The target is the tRNA threonylcarbamoyladenosine biosynthesis protein TsaE from Candidatus Pelagibacteraceae.

Target sequence: MNYTLKELKIFVKKISIRVKIGTVIYLRGELGTGKTTLTKCFIENLFQKNKKKKPIVTSPTFNIVQYYLVTKKLIIAHYDLYRLKKSSDINNIGLYDLEDKMINIIEWPELIKKKHKNRIEIILKYTKNKDERNVSIKYFGTAKR

Starting minibinder sequence: SDTPEDREFFQQLLQRVMRQMGVSLEEQRKFIAKLEAAEEGILRALQRVLREVDAKYGKPDIKIVVNDDN

The two are predicted to dock like this:
């Protein structure tokens, strides 16, 4: 589906309302397609839904992971794996040992060989219209609608 | 109210962050003890202890965004 920025924000809000604890979100797309913008909207919506002050959400490009403590029942880990060189680096960042108790958002998931069972895969692509993105989404395991 | 399961999860989360920052096992035990001794709710305690860990051991690759209800 092709989305304007406004439509993308509405799309992300719908996902954030329905996402289950233990879901992992893979964000794929070329540099500059809007993965961090989508993540920012998603995290802000979860804080607002829980009546919490919006956090500052930045790209974790120089930080491999950023943690957001929304409530004691809702913890978000935001990963950016762009700078990792090899799959063995994934083992050192601990993507699997607490996954069922939090929401993990992973930008640039291509190095992950053992995919998370309960996940949403989102692909952002440029379109001919610079103000739009092509968005595709797939749901796996308990993340299915 | 905080359950034993909530406390165990938050201890595991704190340990994960400290490993990511390269904190020694001895220092990890000290911060875990601080979390265990906390009298506030577990989320506030985790936020406080995470700020202390980040102040002492923070590094560019690992960032803690502590956003509480100010």
């Amino acid at each position: 589906m092709n989305y304007t920025l406004k439509e993308l924000k509405i799309f992300v809000k719908k996902i954030s309302i329905r996402v289950k604890i233990g879901t992992v979100i893979y964000l794929r797309g070329e540099l500059g397609t809007g993965k961090t913008t989508l993540t920012k909207c998603f995290i802000e919506n979860l804080f607002q839904k829980n009546k919490k002050k919006k956090p500052i959400v930045t790209s974790p490009t120089f930080n491999i992971v950023q943690y957001y403590l929304v409530t004691k029942k809702l913890i978000i880990a935001h990963y950016d794996l762009y700078r990792l060189k090899k799959s063995s680096d994934i083992n050192n960042i601990g993507l699997y040992d607490l996954e069922d108790k939090m929401i993990n958002i992973i930008e640039w998931p291509e190095l992950i060989k053992k995919k998370h069972k309960n996940r949403i895969e989102i692909i952002l692509k440029y379109t001919k219209n610079k103000d739009e993105r092509n968005v595709s989404i797939k749901y796996f395991g308990t993340a299915k609608r | 109210s905080d359950t034993p399961e909530d406390r165990e999860f938050f201890q595991q989360l704190l340990q994960r962050v400290m490993r990511q920052m390269g904190v020694s096992l001895e220092e990890q035990r000290k911060f875990i003890a601080k979390l265990e001794a906390a009298e506030e709710g577990i989320l506030r305690a985790l936020q406080r202890v995470l700020r202390e860990v980040d102040a002492k051991y923070g590094k560019p690759d690992i960032k803690i965004v502590v956003n509480d209800d100010n």

All structures and effects on binding here are a prediction model's estimates, presumably reasonable but not measured.

## Trial 1: Q20K

Binder Q20, in helix 1, lies against target Y67 and hydrogen-bonds to it and to the backbone of target I93. With lysine here, the modelled interaction gets weaker. K20 touches only target V65, so the loss of the glutamine's hold on Y67 and I93 is a likely cause. The starting design remains the running best.

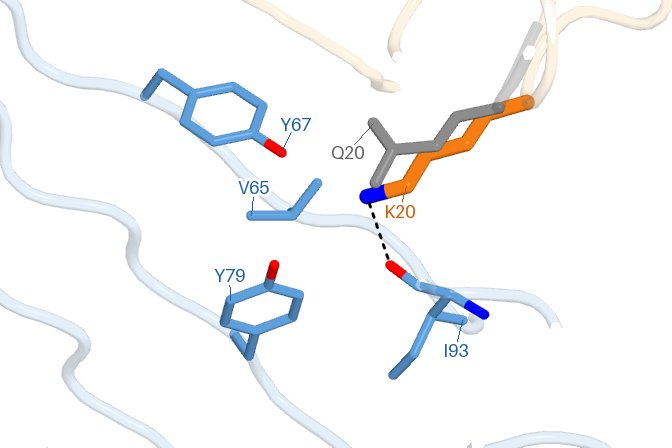
Q20K, with the old side chain in gray, the new one in orange, and target V65, Y67, Y79 and I93 in blue. Dashes in these pictures mark polar contacts in a single prediction; the discussion ignores those that don't recur across predictions.

## Trial 2: V65K

V65, in the binder's strand, pairs backbone to backbone with target Y67 and rests on target Y68. Lysine leaves the modelled interaction about as strong as before. It keeps both contacts and also reaches target Q66. The backbone pairing probably matters more here than the choice of side chain. The mutation is not kept.

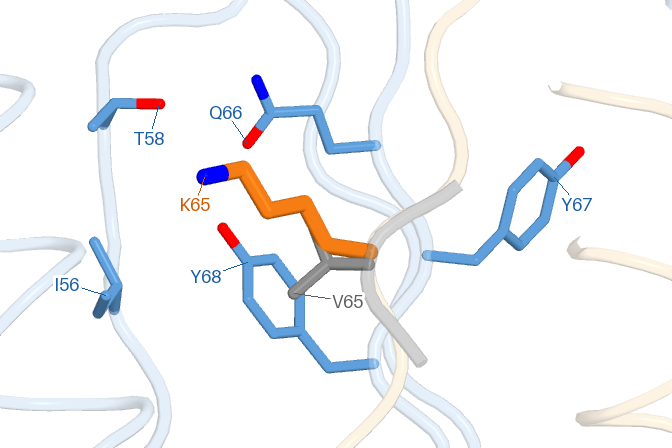
V65K beside target Q66, Y67 and Y68.

## Trial 3: A55R

Binder A55, in helix 3, has no lasting contact with the target. The modelled interaction is essentially unchanged by arginine. The longer side chain finds no steady partner either, which may explain the indifference, and alanine stays.

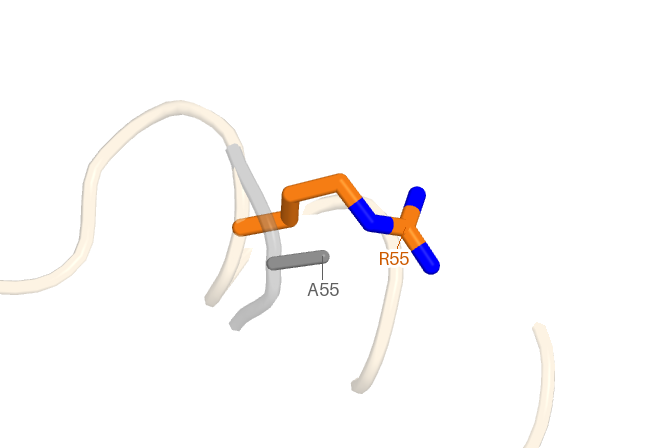
A55R, with no target residue near enough to show.

## Trial 4: L13F

In helix 1, binder L13 sits against target Y67 and L98. Phenylalanine makes the modelled interaction stronger. F13 keeps Y67 and trades L98 for target L69 and I75, while binder I62 also comes to rest on Y67. The larger ring plausibly fills this hydrophobic patch on the target's strands better. L13F is carried forward in the running best.

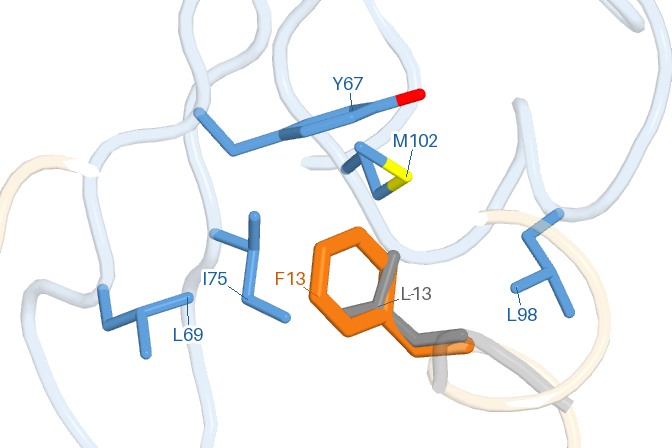
L13F among target Y67, L69, I75, L98 and M102.

## Trial 5: P60T

Binder P60, in the loop leading into the strand, hydrogen-bonds through its backbone to target N63. The modelled interaction weakens when threonine takes its place. T60 only grazes N63, and the loop may depend on proline's rigidity to sit well against the target. Proline is retained.

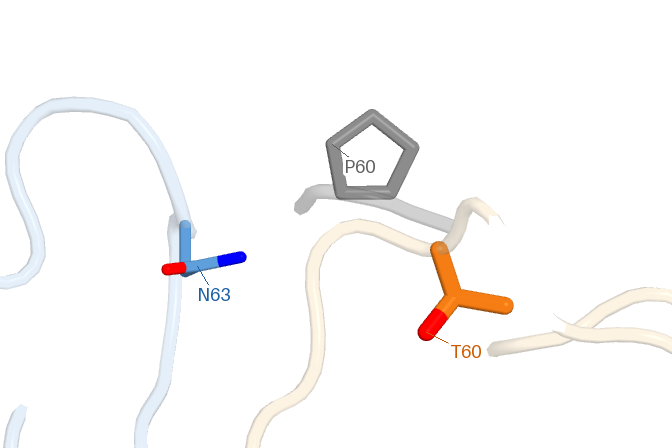
P60T next to target N63.

## Trial 6: Q20Y

Tyrosine replaces binder Q20, the helix 1 residue that hydrogen-bonds to target Y67 and the I93 backbone. The strength of the modelled interaction hardly moves. Y20 lacks those hydrogen bonds but lies against target N92 and I93, and this packing may compensate in a way that lysine's does not. The running best keeps glutamine.

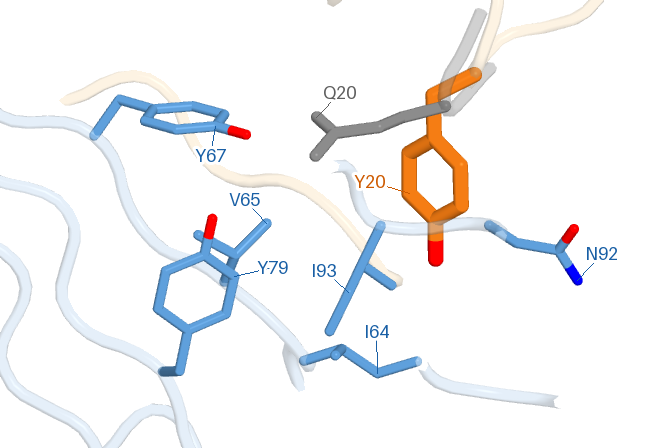
Q20Y with target Y67, Y79, N92 and I93.

## Trial 7: D61Y

Just before the strand, binder D61 touches target I64 and forms backbone-to-backbone hydrogen bonds with target I64 and V65. Tyrosine gives a weaker modelled interaction and is dropped. Y61 contacts only target N63, and binder N67, D69 and N70 also lose hydrogen bonds to the target backbone. The bulky ring seems to unseat the start of the strand pairing, with effects reaching the binder's tail.

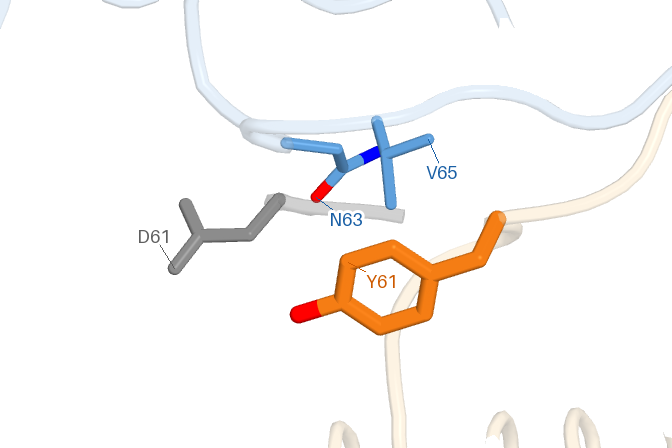
D61Y near target N63 and V65, with the old binder overlaid on the new pose.

## Trial 8: Q12I

Binder Q12, in helix 1, leans on target L98. On mutation to isoleucine, the modelled interaction gets weaker. I12 still touches L98, and binder F13 now does too, but binder D6, F9 and Q20 lose packing against target K73, M102 and Y67, respectively. A small shift of the helix may be responsible. Glutamine stays.

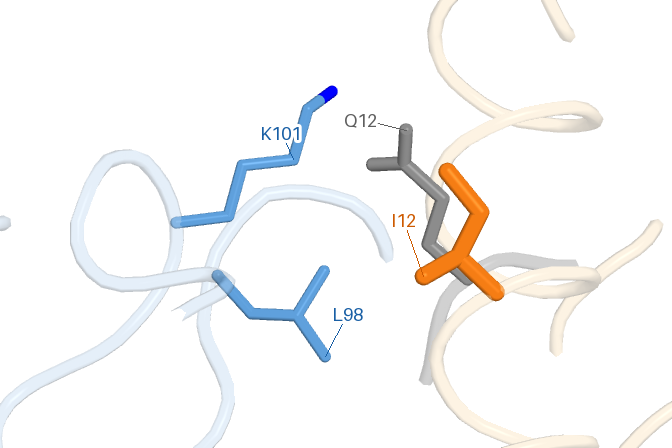
Q12I beside target L98 and K101.

## Trial 9: N67F

In the binder's tail, N67 rests against target F47 and hydrogen-bonds to the backbone of target K53. Phenylalanine weakens the modelled interaction. The ring touches target F47 and K52 but cannot make the hydrogen bond, and binder D69 loses its own bond to the K53 backbone. The added packing apparently does not repay these polar losses, and the mutation is set aside.

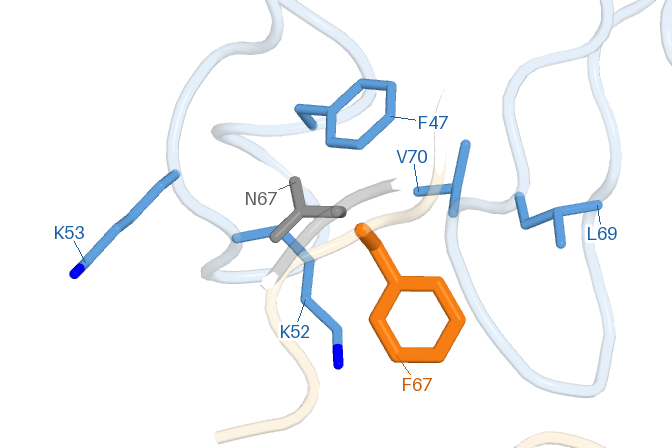
N67F with target F47, K52 and K53.

## Trial 10: R16K

From helix 1, binder R16 hydrogen-bonds to target Y67 and Y79 and to the backbone of target G94 and D97, and it touches target M102. The modelled interaction gets stronger with lysine. K16 keeps the bonds to Y79, G94 and D97 and lies along Y67, D97 and L98. Its compact charged tip may suit the backbone carbonyls of this loop while letting its carbon chain pack more closely. R16K joins L13F in the running best.

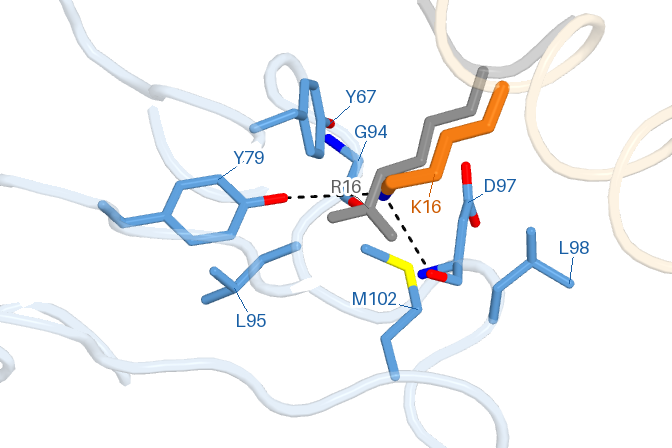
R16K among target Y67, Y79, G94, D97, L98 and M102.

## Trial 11: Q12F

Binder Q12, whose partner is still target L98, becomes phenylalanine. The result is a weaker modelled interaction, so the running best is unchanged. F12 touches the same leucine, and the contacts offer no explanation. Taken with Q12I, this suggests that a nearby target leucine is not reason enough to make a position hydrophobic.

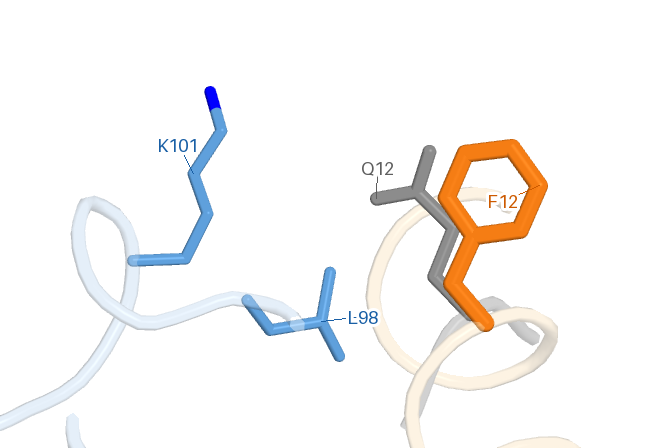
Q12F beside target L98 and K101.

## Trial 12: L43H

Binder L43, in helix 3, touches target T71 in the running best. With histidine, the modelled interaction holds about level. H43 keeps T71 and adds a hydrogen bond to the backbone of target L69, while binder D6 loses its packing against target K73. The new bond may do little more than repay the cost of taking a polar group out of water. Leucine is retained.

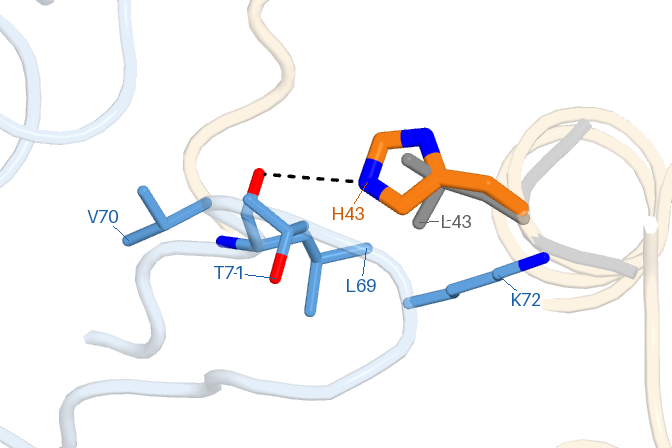
L43H with target L69, V70, T71 and K72.

## Trial 13: F10N

In helix 1, binder F10 lies against target K72 and I75. Asparagine makes the modelled interaction much stronger. N10 hydrogen-bonds to the K72 backbone, neighbouring binder F9 gains contact with target K72 and K73, and binder L43 regains K72. A small polar side chain probably satisfies this loop's backbone and lets the binder settle closer than the ring allows. The running best now carries F10N/L13F/R16K.

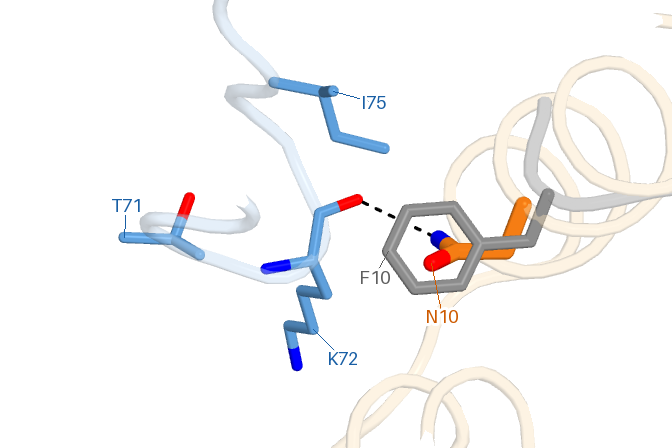
F10N next to target T71, K72 and I75.

## Trial 14: K16I

Binder K16 now lies along target Y67, D97, L98 and M102 and hydrogen-bonds to the backbone of target G94 and D97. The modelled interaction becomes far weaker with isoleucine. I16 touches only D97 and L98, without hydrogen bonds, and binder D6 loses its salt bridge to target K72. The site appears to need a long side chain with a positive, hydrogen-donating end, which both lysine and arginine supply. Lysine stays.

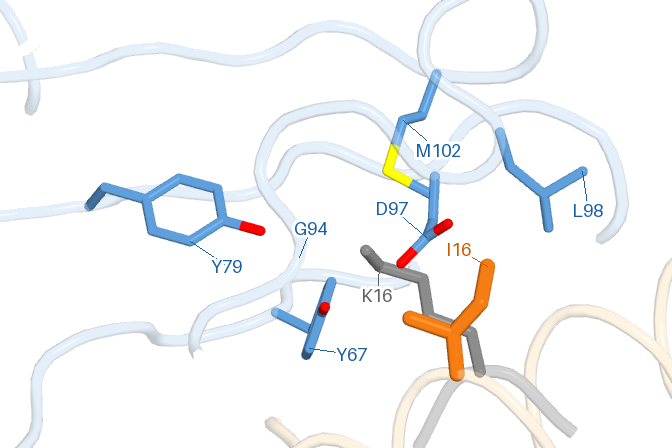
K16I among target Y67, G94, D97, L98 and M102.

## Trial 15: L50Y

Binder L50, in helix 3, makes only glancing contact with target L69. Tyrosine weakens the modelled interaction sharply and is not kept. Y50 has no stable target partner, binder F9 loses target K72 and M102, and binder L43 loses target L69. The effect is presumably indirect, perhaps because the larger ring disturbs the packing between the binder's own helices.

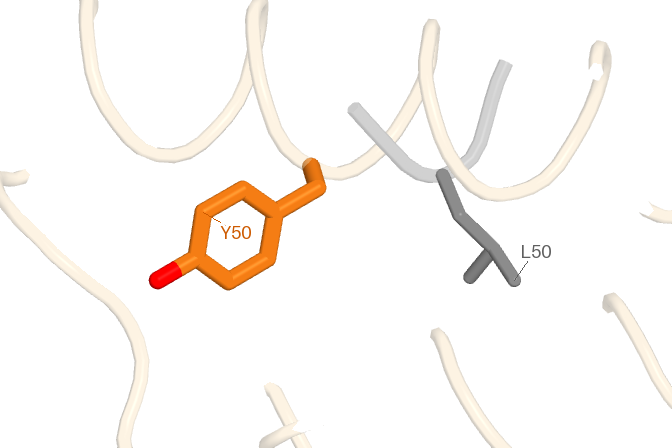
L50Y, with the old binder overlaid on the new pose and no target residue near enough to show.

## Trial 16: D6S

Early in helix 1, binder D6 sits against target K72 and K73 and forms salt bridges with both. A much weaker modelled interaction follows the change to serine. S6 scarcely reaches K72, and the salt bridges are gone. The negative charge facing these lysines is very likely what is missed, and aspartate remains in the running best.

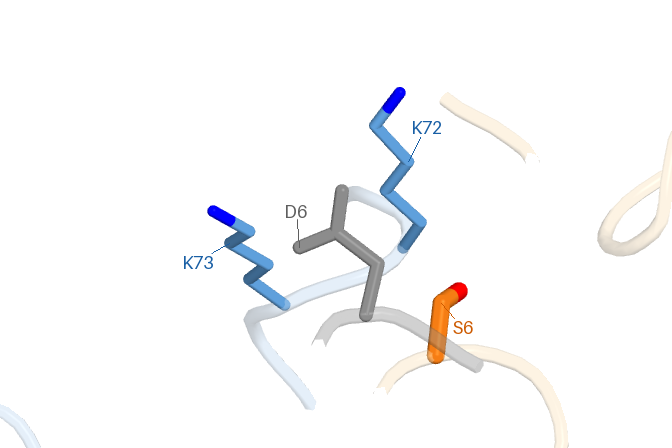
D6S facing target K72 and K73.

## Trial 17: L43Y

Binder L43, which now touches target L69, T71 and K72, becomes tyrosine. The modelled interaction is neither clearly stronger nor weaker. Y43 keeps those contacts, adds target V70, and hydrogen-bonds to the backbone of L69 and V70. As with histidine, the new bonds may merely replace bonds to water. The mutation is not carried forward.

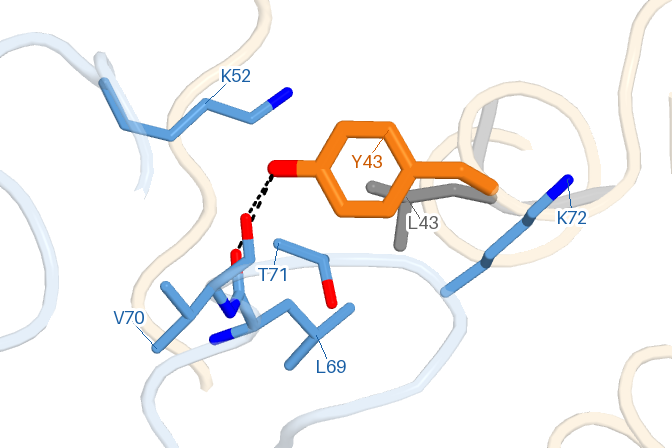
L43Y with target K52, L69, V70, T71 and K72.

## Trial 18: P60Y

Tyrosine replaces binder P60, the loop residue whose backbone bonds to target N63. The modelled interaction gets weaker. Y60 preserves that bond and adds packing against target F62, so the contacts do not account for the loss. Since threonine also fares worse, proline's restraint on the loop is the likelier factor, and P60 stays.

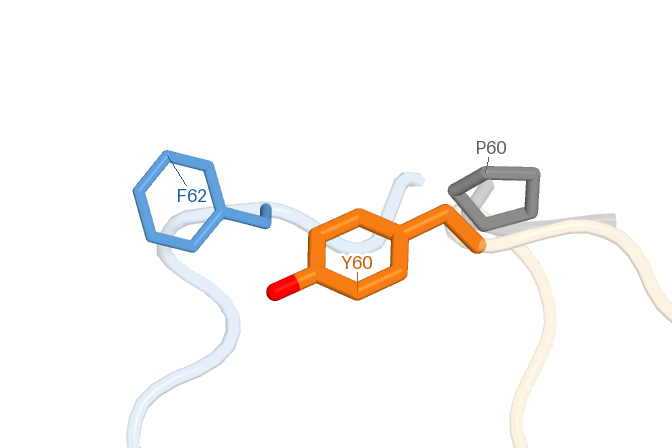
P60Y next to target F62.

## Trial 19: F9Y

In helix 1, binder F9 nestles among target K72, K73, I75, K101 and M102. Adding a hydroxyl to make tyrosine weakens the modelled interaction. Y9 hydrogen-bonds to the backbone of I75 and K101 but loses M102. Burying the hydroxyl, or shifting the ring to fit it, may cost more than the bonds return. Phenylalanine is retained.

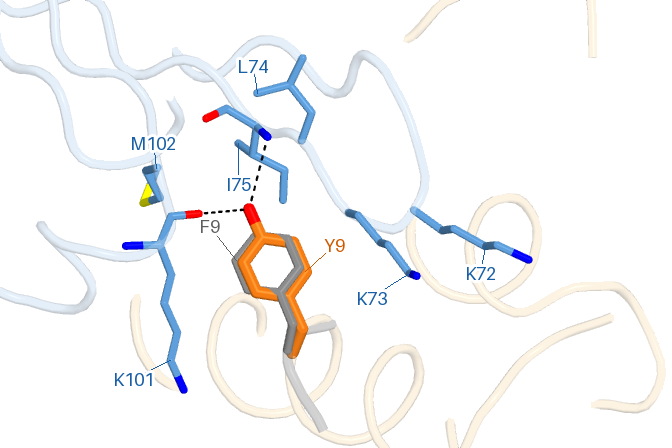
F9Y among target K72, K73, I75, K101 and M102.

## The best design

The best design overall carries F10N/L13F/R16K. Its modelled interaction is much stronger than that of the starting design, and its interface is predicted with confidence.

Final sequence: SDTPEDREFNQQFLQKVMRQMGVSLEEQRKFIAKLEAAEEGILRALQRVLREVDAKYGKPDIKIVVNDDN

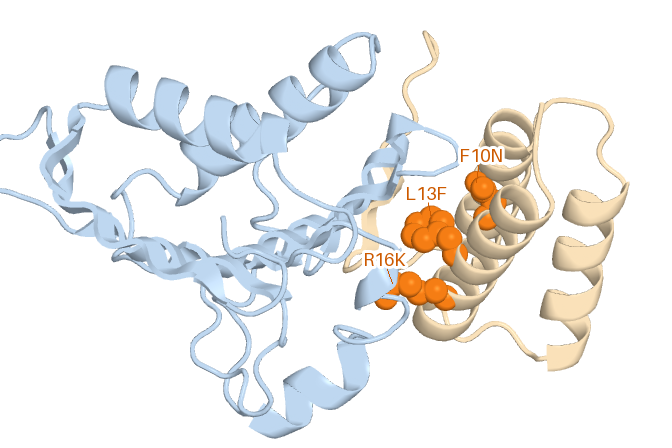
The final complex, with the target in pale blue, the binder in pale orange, and the F10N/L13F/R16K side chains as orange spheres.

## What this target wants

The predictions favor a binder that holds TsaE with a helix and a paired strand. Along helix 1, they favor an acid at position 6 for target K72 and K73, and a small polar asparagine at 10 for the K72 backbone. Phenylalanine does best at 9, near target I75 and M102, and at 13, over target Y67, L69 and I75. Position 16 calls for a long, positive hydrogen-bond donor to the backbone of target G94 and D97, with lysine ahead of arginine. Glutamine is preferred at 12, and either glutamine or tyrosine serves at 20.

Binder residues 61 to 65 pair through their backbone with target I64, V65 and Y67, and the predictions favor keeping binder P60, D61 and N67 on either side of the strand. Binder positions 43, 55 and 65 tolerate the substitutions tried without benefiting from them.

The largest predicted losses come from removing the charged side chain at binder position 6 or 16, or placing tyrosine at 50. The predictions also disfavor hydrophobic replacements at 12, lysine at 20, tyrosine at 9, threonine at 60, and aromatic rings at 60, 61 or 67, even where these add contacts.